The binder, an antibody Fv, covered a largely polar surface of a bacterial histidine kinase, where the ends of two helices met strands and loops. Charged side chains stood around a turn containing proline and glycine, whose backbone lay open to hydrogen bonding.

The target sequence was: MALSETVRLSELLRKMLSFSRPDEEERHPTDINTILDEILLLHEKQLREHSIRVSSSFAEGLEKVYASKNHLRQVFLNIISNARDAMPEGGTLTVKTNGGKDNVQIQISDTGIGIREENLDKIFDAFFTTKNGRKDAGLGLSVCYGFVKDHGGDIKVESKVGSGTTFTIILPVFIPSI

The starting design was: VH: QVQLQQSDAELVKPGASVKISCKASGYTFTDVLFHWVKQKPEQGLEWIGYIFLEDGDTKYNEKFKGKATLTADKSSSTAYMQLNSLTSEDSAVYFCKMAQGGYWGQGTTLTVSS VL: DIVMTQSQKFMSTSLGNRVSVTCKASQNIEYRLAWFQQKPGQSPKTLIYSASSRLSGVPDRFTGSGSGTDFTLTINNVQSEDLAEYFCQQTYSQTRTFGGGTKLEIK

Modelled complex:
């Protein structure tokens, strides 16, 4: 089997395994840094093959969030995939986590083509896409928005054409006594 | 305004080495990824390789390993390409290109003549 | 290496017409194709990336389409300043490769 086919089969199996693990659908106290580490490790080779360098900065002692691990993984994967697609000639993907007052902040930044200003308020709409002919185009960001909102969080975008895009995900910290 | 300014045309003898520069200005990126491209007269384009400005990380087209050496100077926002053991096959216009935004330098003509 | 083929080396048209420049990849490259324009005596200028995404400042009359192996750059309402050579480039593999170019002449 060719290497590209092996990578595709691996991605399909991973998605199927995510759906077949019901404990990851349920909400639990969840370590965001662990999810991000797993995602970046699994995609490291693919990103390098597209001339994309990864820079990460994860806060030590980051508070846990009460979340579906599966849903958060899907949010992060979709945003990272969009970043990759925005860097057709290569660049840098930056992933940072920080703790705030009563929240966790995740920033995923690219040095890609950016989002046209006229599209910034549309990128979370269902089936909106500028990626014609792409299989999974237009389904990711609306789902991301839904998952983040369902977790009591918020997702923001800052972008300028020619400068790149930053998504900021804000999630409330887990409070055990409540 | 993003601009890429390359060094002037070079006329050199076979066997010599040359170093072509590409200075970036007007960008707001935290790191710049430079690509280098060769264009021979009336022929297509060939990708030589890339270099990250921040730490000098590189990748080369296998055809150009040993021929081209890419370096960068972060403090001057300048990428360099050294071409070694020059032959007439190296006579071409060489472009730098910034991956972010798709900006091209003006090109540097290299003529290798005995 | 992925071979990019632009089968038409020369094209001629009149002002206001619509022209299509084609590019074929030797294998599936998904949407990972760029188009650029090179006017006589000038450096290349990137027009389109990811098959269909125009760079800022590129006129709307330039449109890119296709995926997989077959790609098209369409120029609507051709203007005199569109006299140039047009190249495609795949960005699917780490070793980038280019099409041979198509020279557009304006009658």
């Amino acid at each position: 089997m060719a290497l590209s086919e092996t990578v595709r089969l691996s991605e399909l199996l991973r998605k199927m395994l995510s759906f077949s693990r019901p404990d990851e659908e349920e909400r639990h106290p969840t370590d965001i840094n662990t999810i991000l580490d797993e995602i970046l490790l699994l995609h490291e080779k693919q990103l390098r093959e597209h001339s994309i360098r990864v820079s990460s900065s994860f806060a030590e002692g980051l508070e846990k969030v009460y979340a579906s691990k599966n849903h958060l993984r899907q949010v992060f994967l979709n945003i990272i995939s969009n970043a990759r697609d925005a860097m057709p000639e290569g660049g840098t993907l930056t992933v940072k986590t920080n703790g705030g007052k009563d929240n966790v902040q995740i920033q995923i930044s690219d040095t890609g083509i950016g989002i046209r200003e006229e599209n910034l308020d549309k990128i979370f709409d269902a089936f909106f896409t500028t990626k014609n002919g792409r299989k999974d185009a237009g389904l990711g960001l609306s789902v991301c928005y839904g998952f983040v909102k369902d977790h009591g969080g918020d997702i923001k975008v800052e972008s300028k054409v020619g400068s790149g895009t930053t998504f900021t995900i804000i999630l409330p910290v887990f409070i055990p006594s409540i | 305004q993003v601009q890429l300014q390359q060094s002037d045309a070079e006329l050199v003898k076979p066997g010599a080495s040359v170093k072509i520069s590409c200075k970036a200005s007007g960008y707001t990126f935290t790191d710049v990824l430079f690509h280098w491209v060769k264009q021979k007269p009336e022929q297509g384009l060939e990708w030589i390789g890339y270099i990250f400005l921040e730490d000098g990380d590189t990748k080369y087209n296998e055809k150009f390993k040993g021929k081209a050496t890419l370096t960068a100077d972060k403090s001057s926002s300048t990428a360099y390409m050294q071409l070694n053991s020059l032959t007439s096959e190296d006579s071409a216009v060489y472009f730098c290109k910034m991956a972010q935004g798709g900006y091209w330098g003006q090109g540097t003509t290299l003529t290798v003549s005995s | 290496d992925i071979v990019m083929t632009q089968s038409q080396k020369f094209m001629s048209t009149s002002l206001g017409n619509r022209v299509s420049v084609t590019c074929k990849a030797s294998q599936n490259i998904e949407y990972r194709l760029a188009w650029f324009q090179q006017k006589p005596g000038q450096s290349p200028k990137t027009l389109i990336y990811s098959a269909s995404s125009r760079l800022s400042g590129v006129p709307d009359r330039f449109t890119g389409s296709g995926s997989g192996t077959d790609f098209t750059l369409t120029i609507n309402n051709v203007q005199s300043e569109d006299l140039a050579e047009y190249f495609c480039q795949q960005t699917y593999s780490q070793t980038r490769t280019f099409g041979g170019g198509t020279k557009l002449e304006i009658k």

Every structure and binding outcome here came from computation, with nothing measured. Numbering ran sequentially along each chain, not by an antibody scheme, and residues not marked heavy or light belonged to the target.

At the start, heavy D31, D55 and D57 formed salt bridges with target R53, while heavy F52 lay against it. Heavy H35, K97 and A99 gathered around target E89. Light Y31 and R32 both engaged target D85, and light Y49 rested on target P88 and I113. Each candidate was made from the best design so far, the incumbent, and compared with it.

The first candidate carried heavy F29→N/light R32→Y, and predicted affinity increased. The light-chain arginine had paired with target D85 and hydrogen bonded to H50, but it also sat near the positive R84. Tyrosine stayed against H50 and hydrogen bonded to R84, as light Y31 now did too. Heavy N29 gave up packing against target G162 and bonded to the backbone of S163. Relief of charge repulsion was a plausible cause, though either change could have contributed. Both were carried forward.

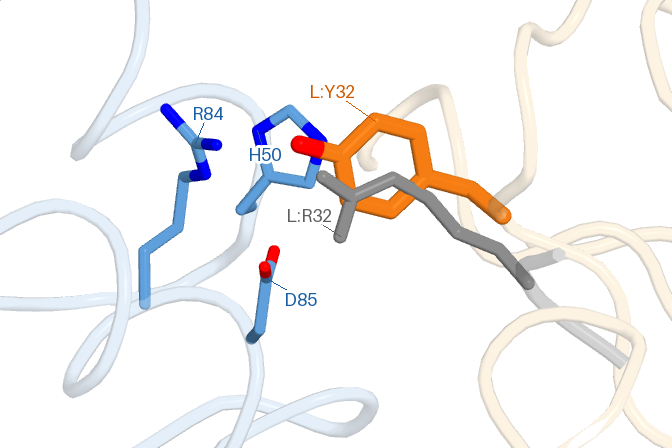
Light R32→Y beside target H50, R84 and D85, with the old side chain gray, the new one orange and the target residues blue. These views use one predicted model apiece and draw its polar contacts as dashes; only those that persist from model to model count as bonds in the text.

Heavy L33→Y/light Y49→F was predicted to destabilize the complex severely. Leucine had rested on target G90; the larger tyrosine also reached G91 and bonded to the S51 backbone. Light F49 kept target I113 but lost P88. Although new backbone bonds appeared elsewhere, heavy T28 and N29 lost their bonds to target S163, and heavy D31 its salt bridge. The extra bulk over the glycines may have displaced the heavy-chain loop.

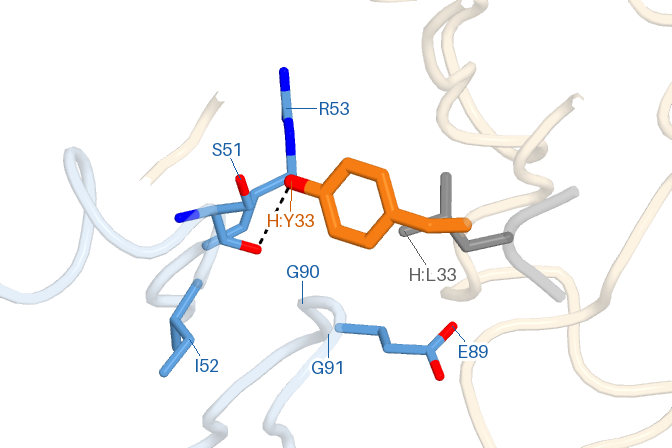
Heavy L33→Y among target S51, R53, G90 and G91.

The calculation strongly disfavored heavy A99→K/light S50→W. The alanine had fitted against target E89, and the serine had only grazed D85, P88 and R134. The candidate could not be placed reliably on the target, so its contacts offered no explanation. Crowding by the two much larger side chains was one possibility.

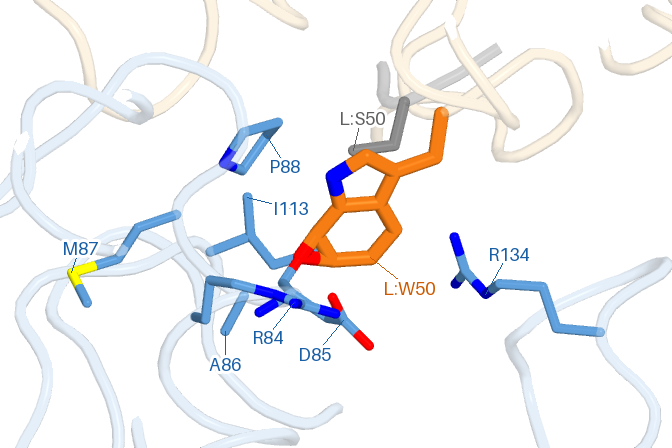
Light S50→W with target residues including D85, P88 and R134.

Light S53→N/light Q94→E left predicted affinity about where it was, and the incumbent stayed. Light residue 53 remained at the fringe of target T130 and K131. Glutamate lost the glutamine's hydrogen bond to the target R48 backbone, having no amide to donate one, but packed against E49 and preserved the main-chain bond to it. The R48 bond thus appeared dispensable.

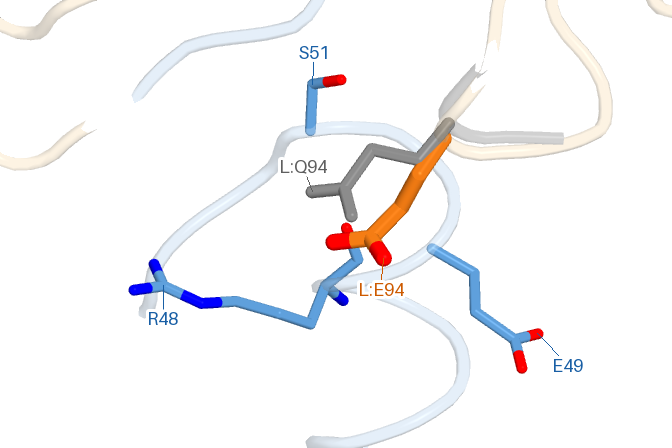
Light Q94→E near target R48, E49 and S51.

With heavy D55→H/light Y92→K, the design was about as likely to bind, by the model, and neither change was kept. Histidine replaced the salt bridge to target R53 with a hydrogen bond and packing, and heavy D31 also lost its bridge. The new contacts may have compensated. Light K92, like the tyrosine, scarcely reached target E49 and H50.

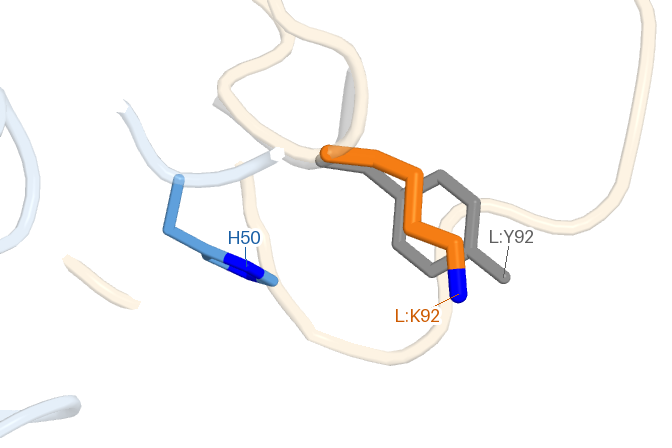
Light Y92→K and target H50.

Light S52→N/light S53→I made no real difference to the prediction. Asparagine retained serine's bond to the target N132 backbone, isoleucine added packing against K131, and light S50 gained a backbone bond to target R134. Extra contact with this loop seemed to be worth little, and the incumbent remained.

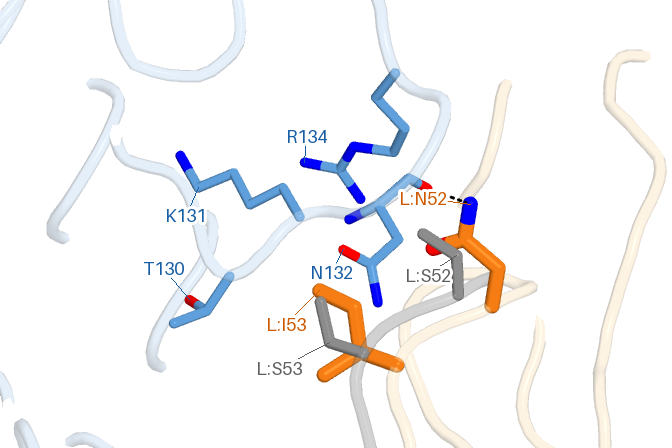
Light S52→N/light S53→I along target T130, K131, N132 and R134.

Heavy D55→R/light S52→N was predicted to diminish binding. A salt bridge to target R53 gave way to two positive charges side by side, and this time light N52 did not bond to target N132. Since the same asparagine had been tolerated in the previous candidate, repulsion at R53 was the likelier cause.

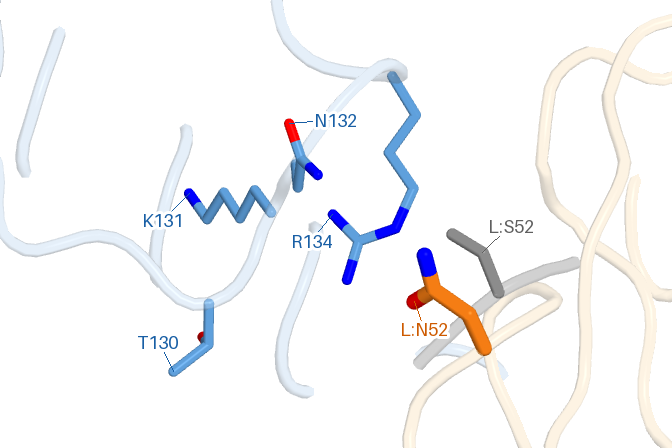
Light S52→N next to target T130, K131, N132 and R134.

The calculation was indifferent to light Y49→W/light T91→N, and the pair was set aside. Tryptophan still covered target P88 and I113 and added packing and a hydrogen bond to E89. Asparagine bonded to the P88 backbone, which threonine had hardly reached, while light S52 lost its bond to target N132. The new polar contacts may only have repaid the cost of displacing water.

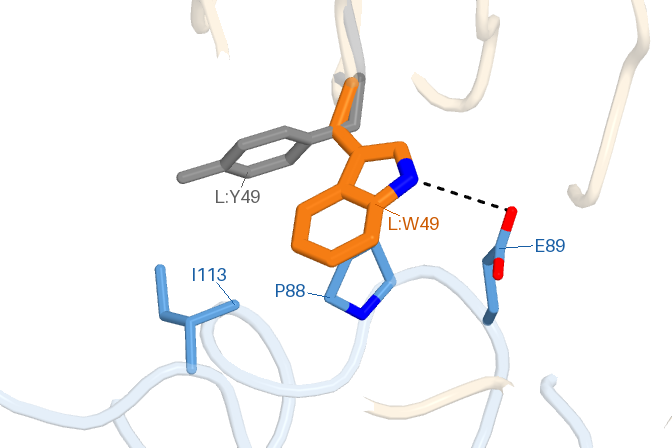
Light Y49→W over target P88, E89 and I113, with the old binder superimposed on the new pose.

Predicted affinity decreased with heavy D31→F/heavy F52→W. Phenylalanine surrendered the salt bridge to target R53 and merely brushed T92. Tryptophan packed against R53 and G91 as its predecessor had. Farther away, light R96 exchanged its bond to target S51 for one to the P88 backbone. Lost charge pairing, a shift caused by the larger rings, or both could have been responsible.

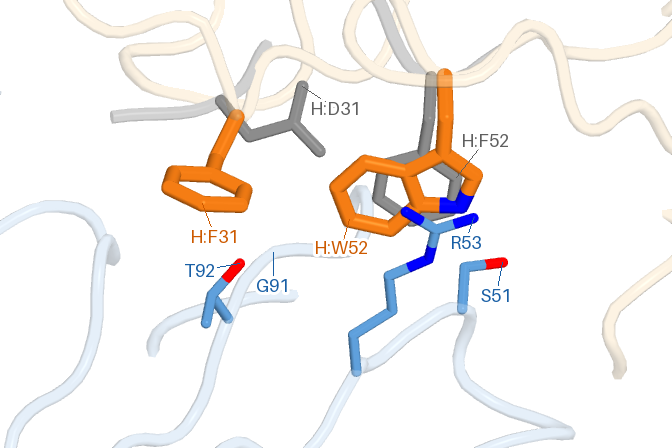
Heavy D31→F/heavy F52→W around target S51, R53, G91 and T92, with the old binder overlaid on the new pose.

Heavy D55→E/light S52→P was predicted to leave the complex about as stable, so the incumbent held. Glutamate maintained the salt bridge to target R53 and packed against it, suggesting that the site accepted either length of acid. Proline dropped the bond to target N132. Light Y49 gained a bond to target E89, while light Y31 lost its bond to target R84.

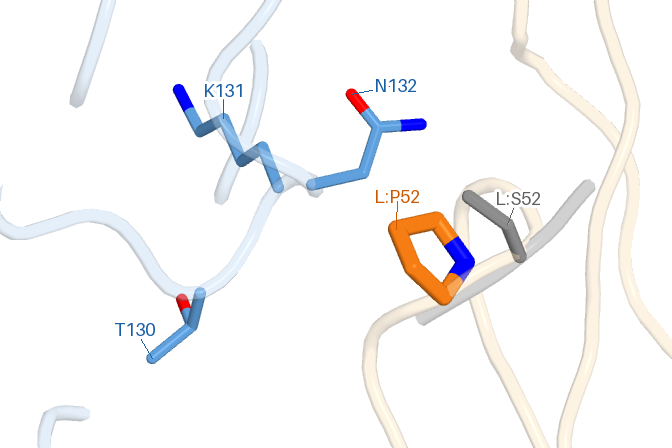
Light S52→P beside target T130, K131 and N132.

Heavy D31→A/light Y31→W made the design less likely to bind, by the model. Alanine touched target T92 but could not pair with R53, and the heavy D57 salt bridge disappeared too. Tryptophan stayed against target R134 but lost the tyrosine's hydrogen bonds to R84 and D85. Both changes removed polar contacts, so neither could be singled out.

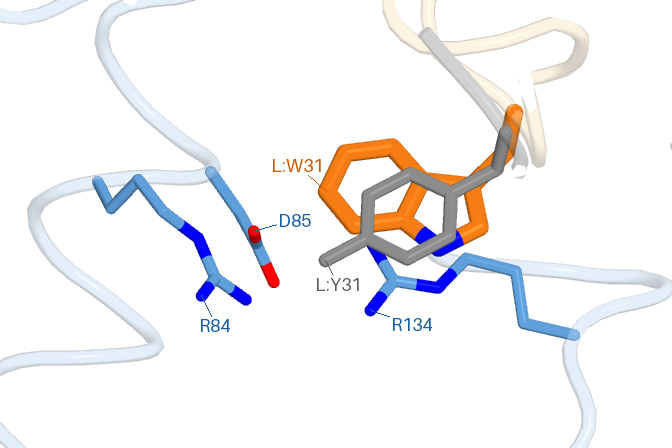
Light Y31→W facing target R84, D85 and R134.

Light S50→Q/light Q94→L was predicted to boost binding. Glutamine spanned a gap that serine had left, packing against target D85 and bonding to its backbone. Leucine lost the bond to target R48, but its main chain gained a further bond to E49, and light R96 also reached the backbone of that target residue. A better fit to both helix ends was a reasonable reading. This candidate became the incumbent.

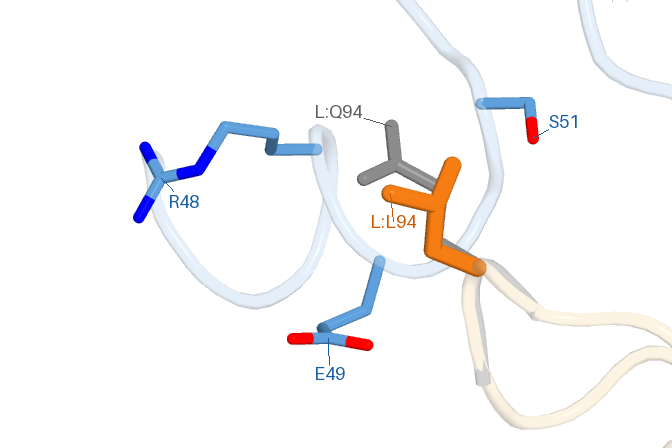
Light Q94→L by target R48, E49 and S51, with the old binder aligned to the new pose.

Light S56→T/light Y92→L had no appreciable effect on predicted affinity and was not retained. Before and after, light residue 56 only skimmed target R116, and light residue 92 did the same at target E49 and H50. Neither made a substantial contact, which was consistent with the flat result.

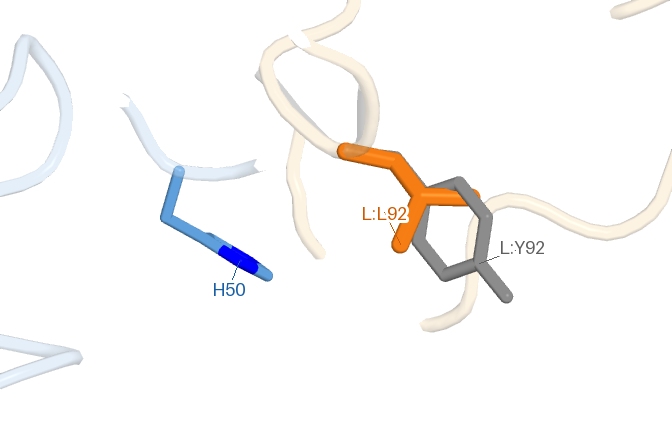
Light Y92→L and target H50.

Heavy D55→Y/light S93→G was disfavored by the calculation. Tyrosine lay against target R53 with neither the salt bridge of the acids nor the hydrogen bond that histidine had offered. Glycine made little contact itself, but neighboring light L94 lost its bonds to target E49, perhaps because the loop became more flexible. Either loss could have mattered.

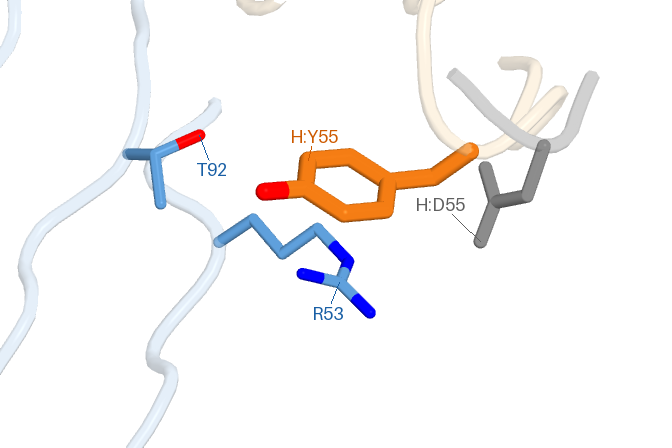
Heavy D55→Y near target R53 and T92.

For light L55→R/light R96→G, predicted binding was essentially unchanged, and the incumbent stood. Light L55 had packed against target I113, and light R96 had bonded to target S51 and the backbones of E49, H50 and P88. Neither replacement held a consistent contact. Light Q50 picked up packing against target P88, but the contacts did not explain why such losses cost so little.

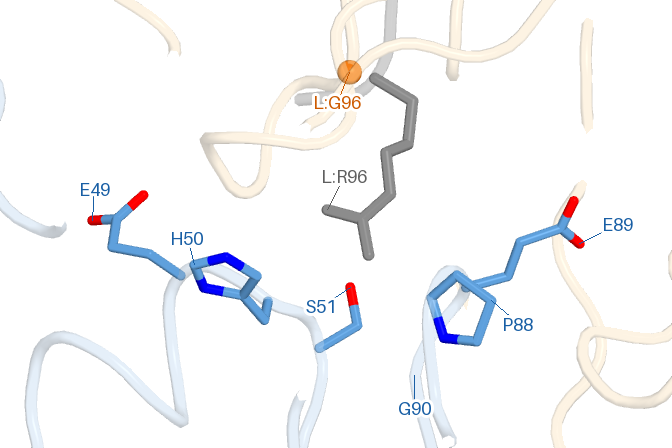
Light R96→G amid target E49, H50, S51 and P88.

Light L55→Y/light Y92→N was predicted to stabilize the complex, and both changes were kept. Tyrosine traded leucine's packing against target I113 for glancing contact with P88, E89 and I113, while asparagine remained peripheral to E49 and H50. Light Q50 shifted its packing from target D85 to P88. These contacts gave no clear reason for the gain.

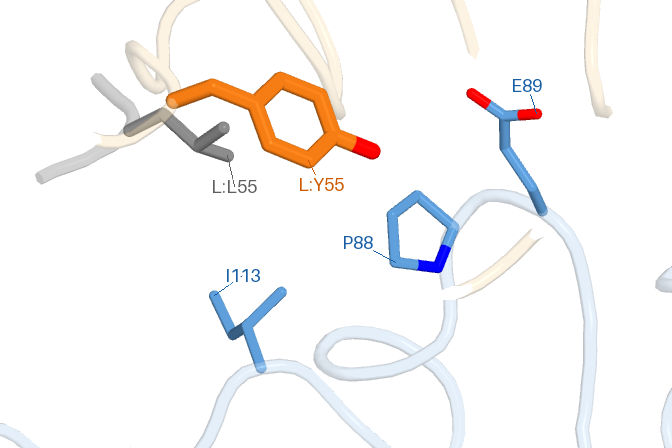
Light L55→Y alongside target P88, E89 and I113.

The best design overall combined heavy F29→N with light R32→Y/S50→Q/L55→Y/Y92→N/Q94→L. By the model, it was far more likely to bind than the starting design, and its interface was predicted with confidence.

Its sequence was: VH: QVQLQQSDAELVKPGASVKISCKASGYTNTDVLFHWVKQKPEQGLEWIGYIFLEDGDTKYNEKFKGKATLTADKSSSTAYMQLNSLTSEDSAVYFCKMAQGGYWGQGTTLTVSS VL: DIVMTQSQKFMSTSLGNRVSVTCKASQNIEYYLAWFQQKPGQSPKTLIYQASSRYSGVPDRFTGSGSGTDFTLTINNVQSEDLAEYFCQQTNSLTRTFGGGTKLEIK

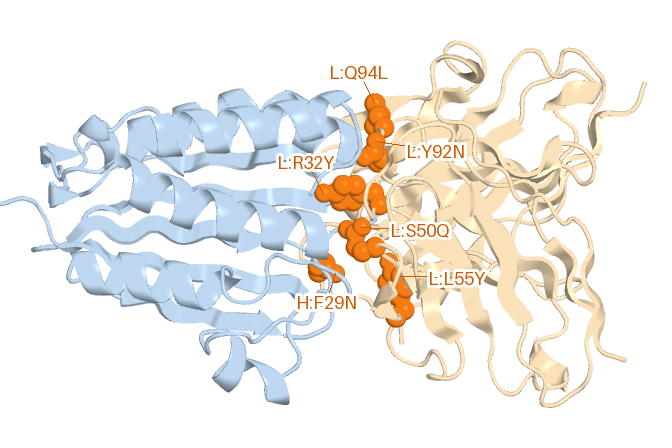
The final complex, with the target pale blue, the binder pale orange and side chains that differ from the start as orange spheres.

On the heavy chain, the predictions favored acids at 31, 55 and 57 around target R53, with heavy F52 packed beside it. Heavy 55 tolerated glutamate or a hydrogen-bonding histidine, whereas candidates with arginine or tyrosine there, or without the acid at heavy 31, fared worse. Heavy H35, K97 and A99 held target E89, and polar heavy T28 and N29 met target S163. Candidates that enlarged heavy 33, or heavy 99 together with light 50, suffered the largest predicted losses.

On the light chain, the predictions favored tyrosines at 31 and 32 against target H50, R84, D85 and R134, with no positive charge next to R84. They also favored glutamine at light 50 for the target D85 backbone, an aromatic ring at light 49 over target P88 and I113, and leucine at light 94 with its main chain bonded to target E49. Light Y55 and N92 were favored as a pair for unclear reasons, while light 52, 53, 56 and even the well-connected 96 appeared permissive. Tryptophan at light 31 or 50 and glycine at light 93 occurred only in disfavored candidates and seemed best avoided, although with changes always made in pairs, each preference at a single position remained an inference.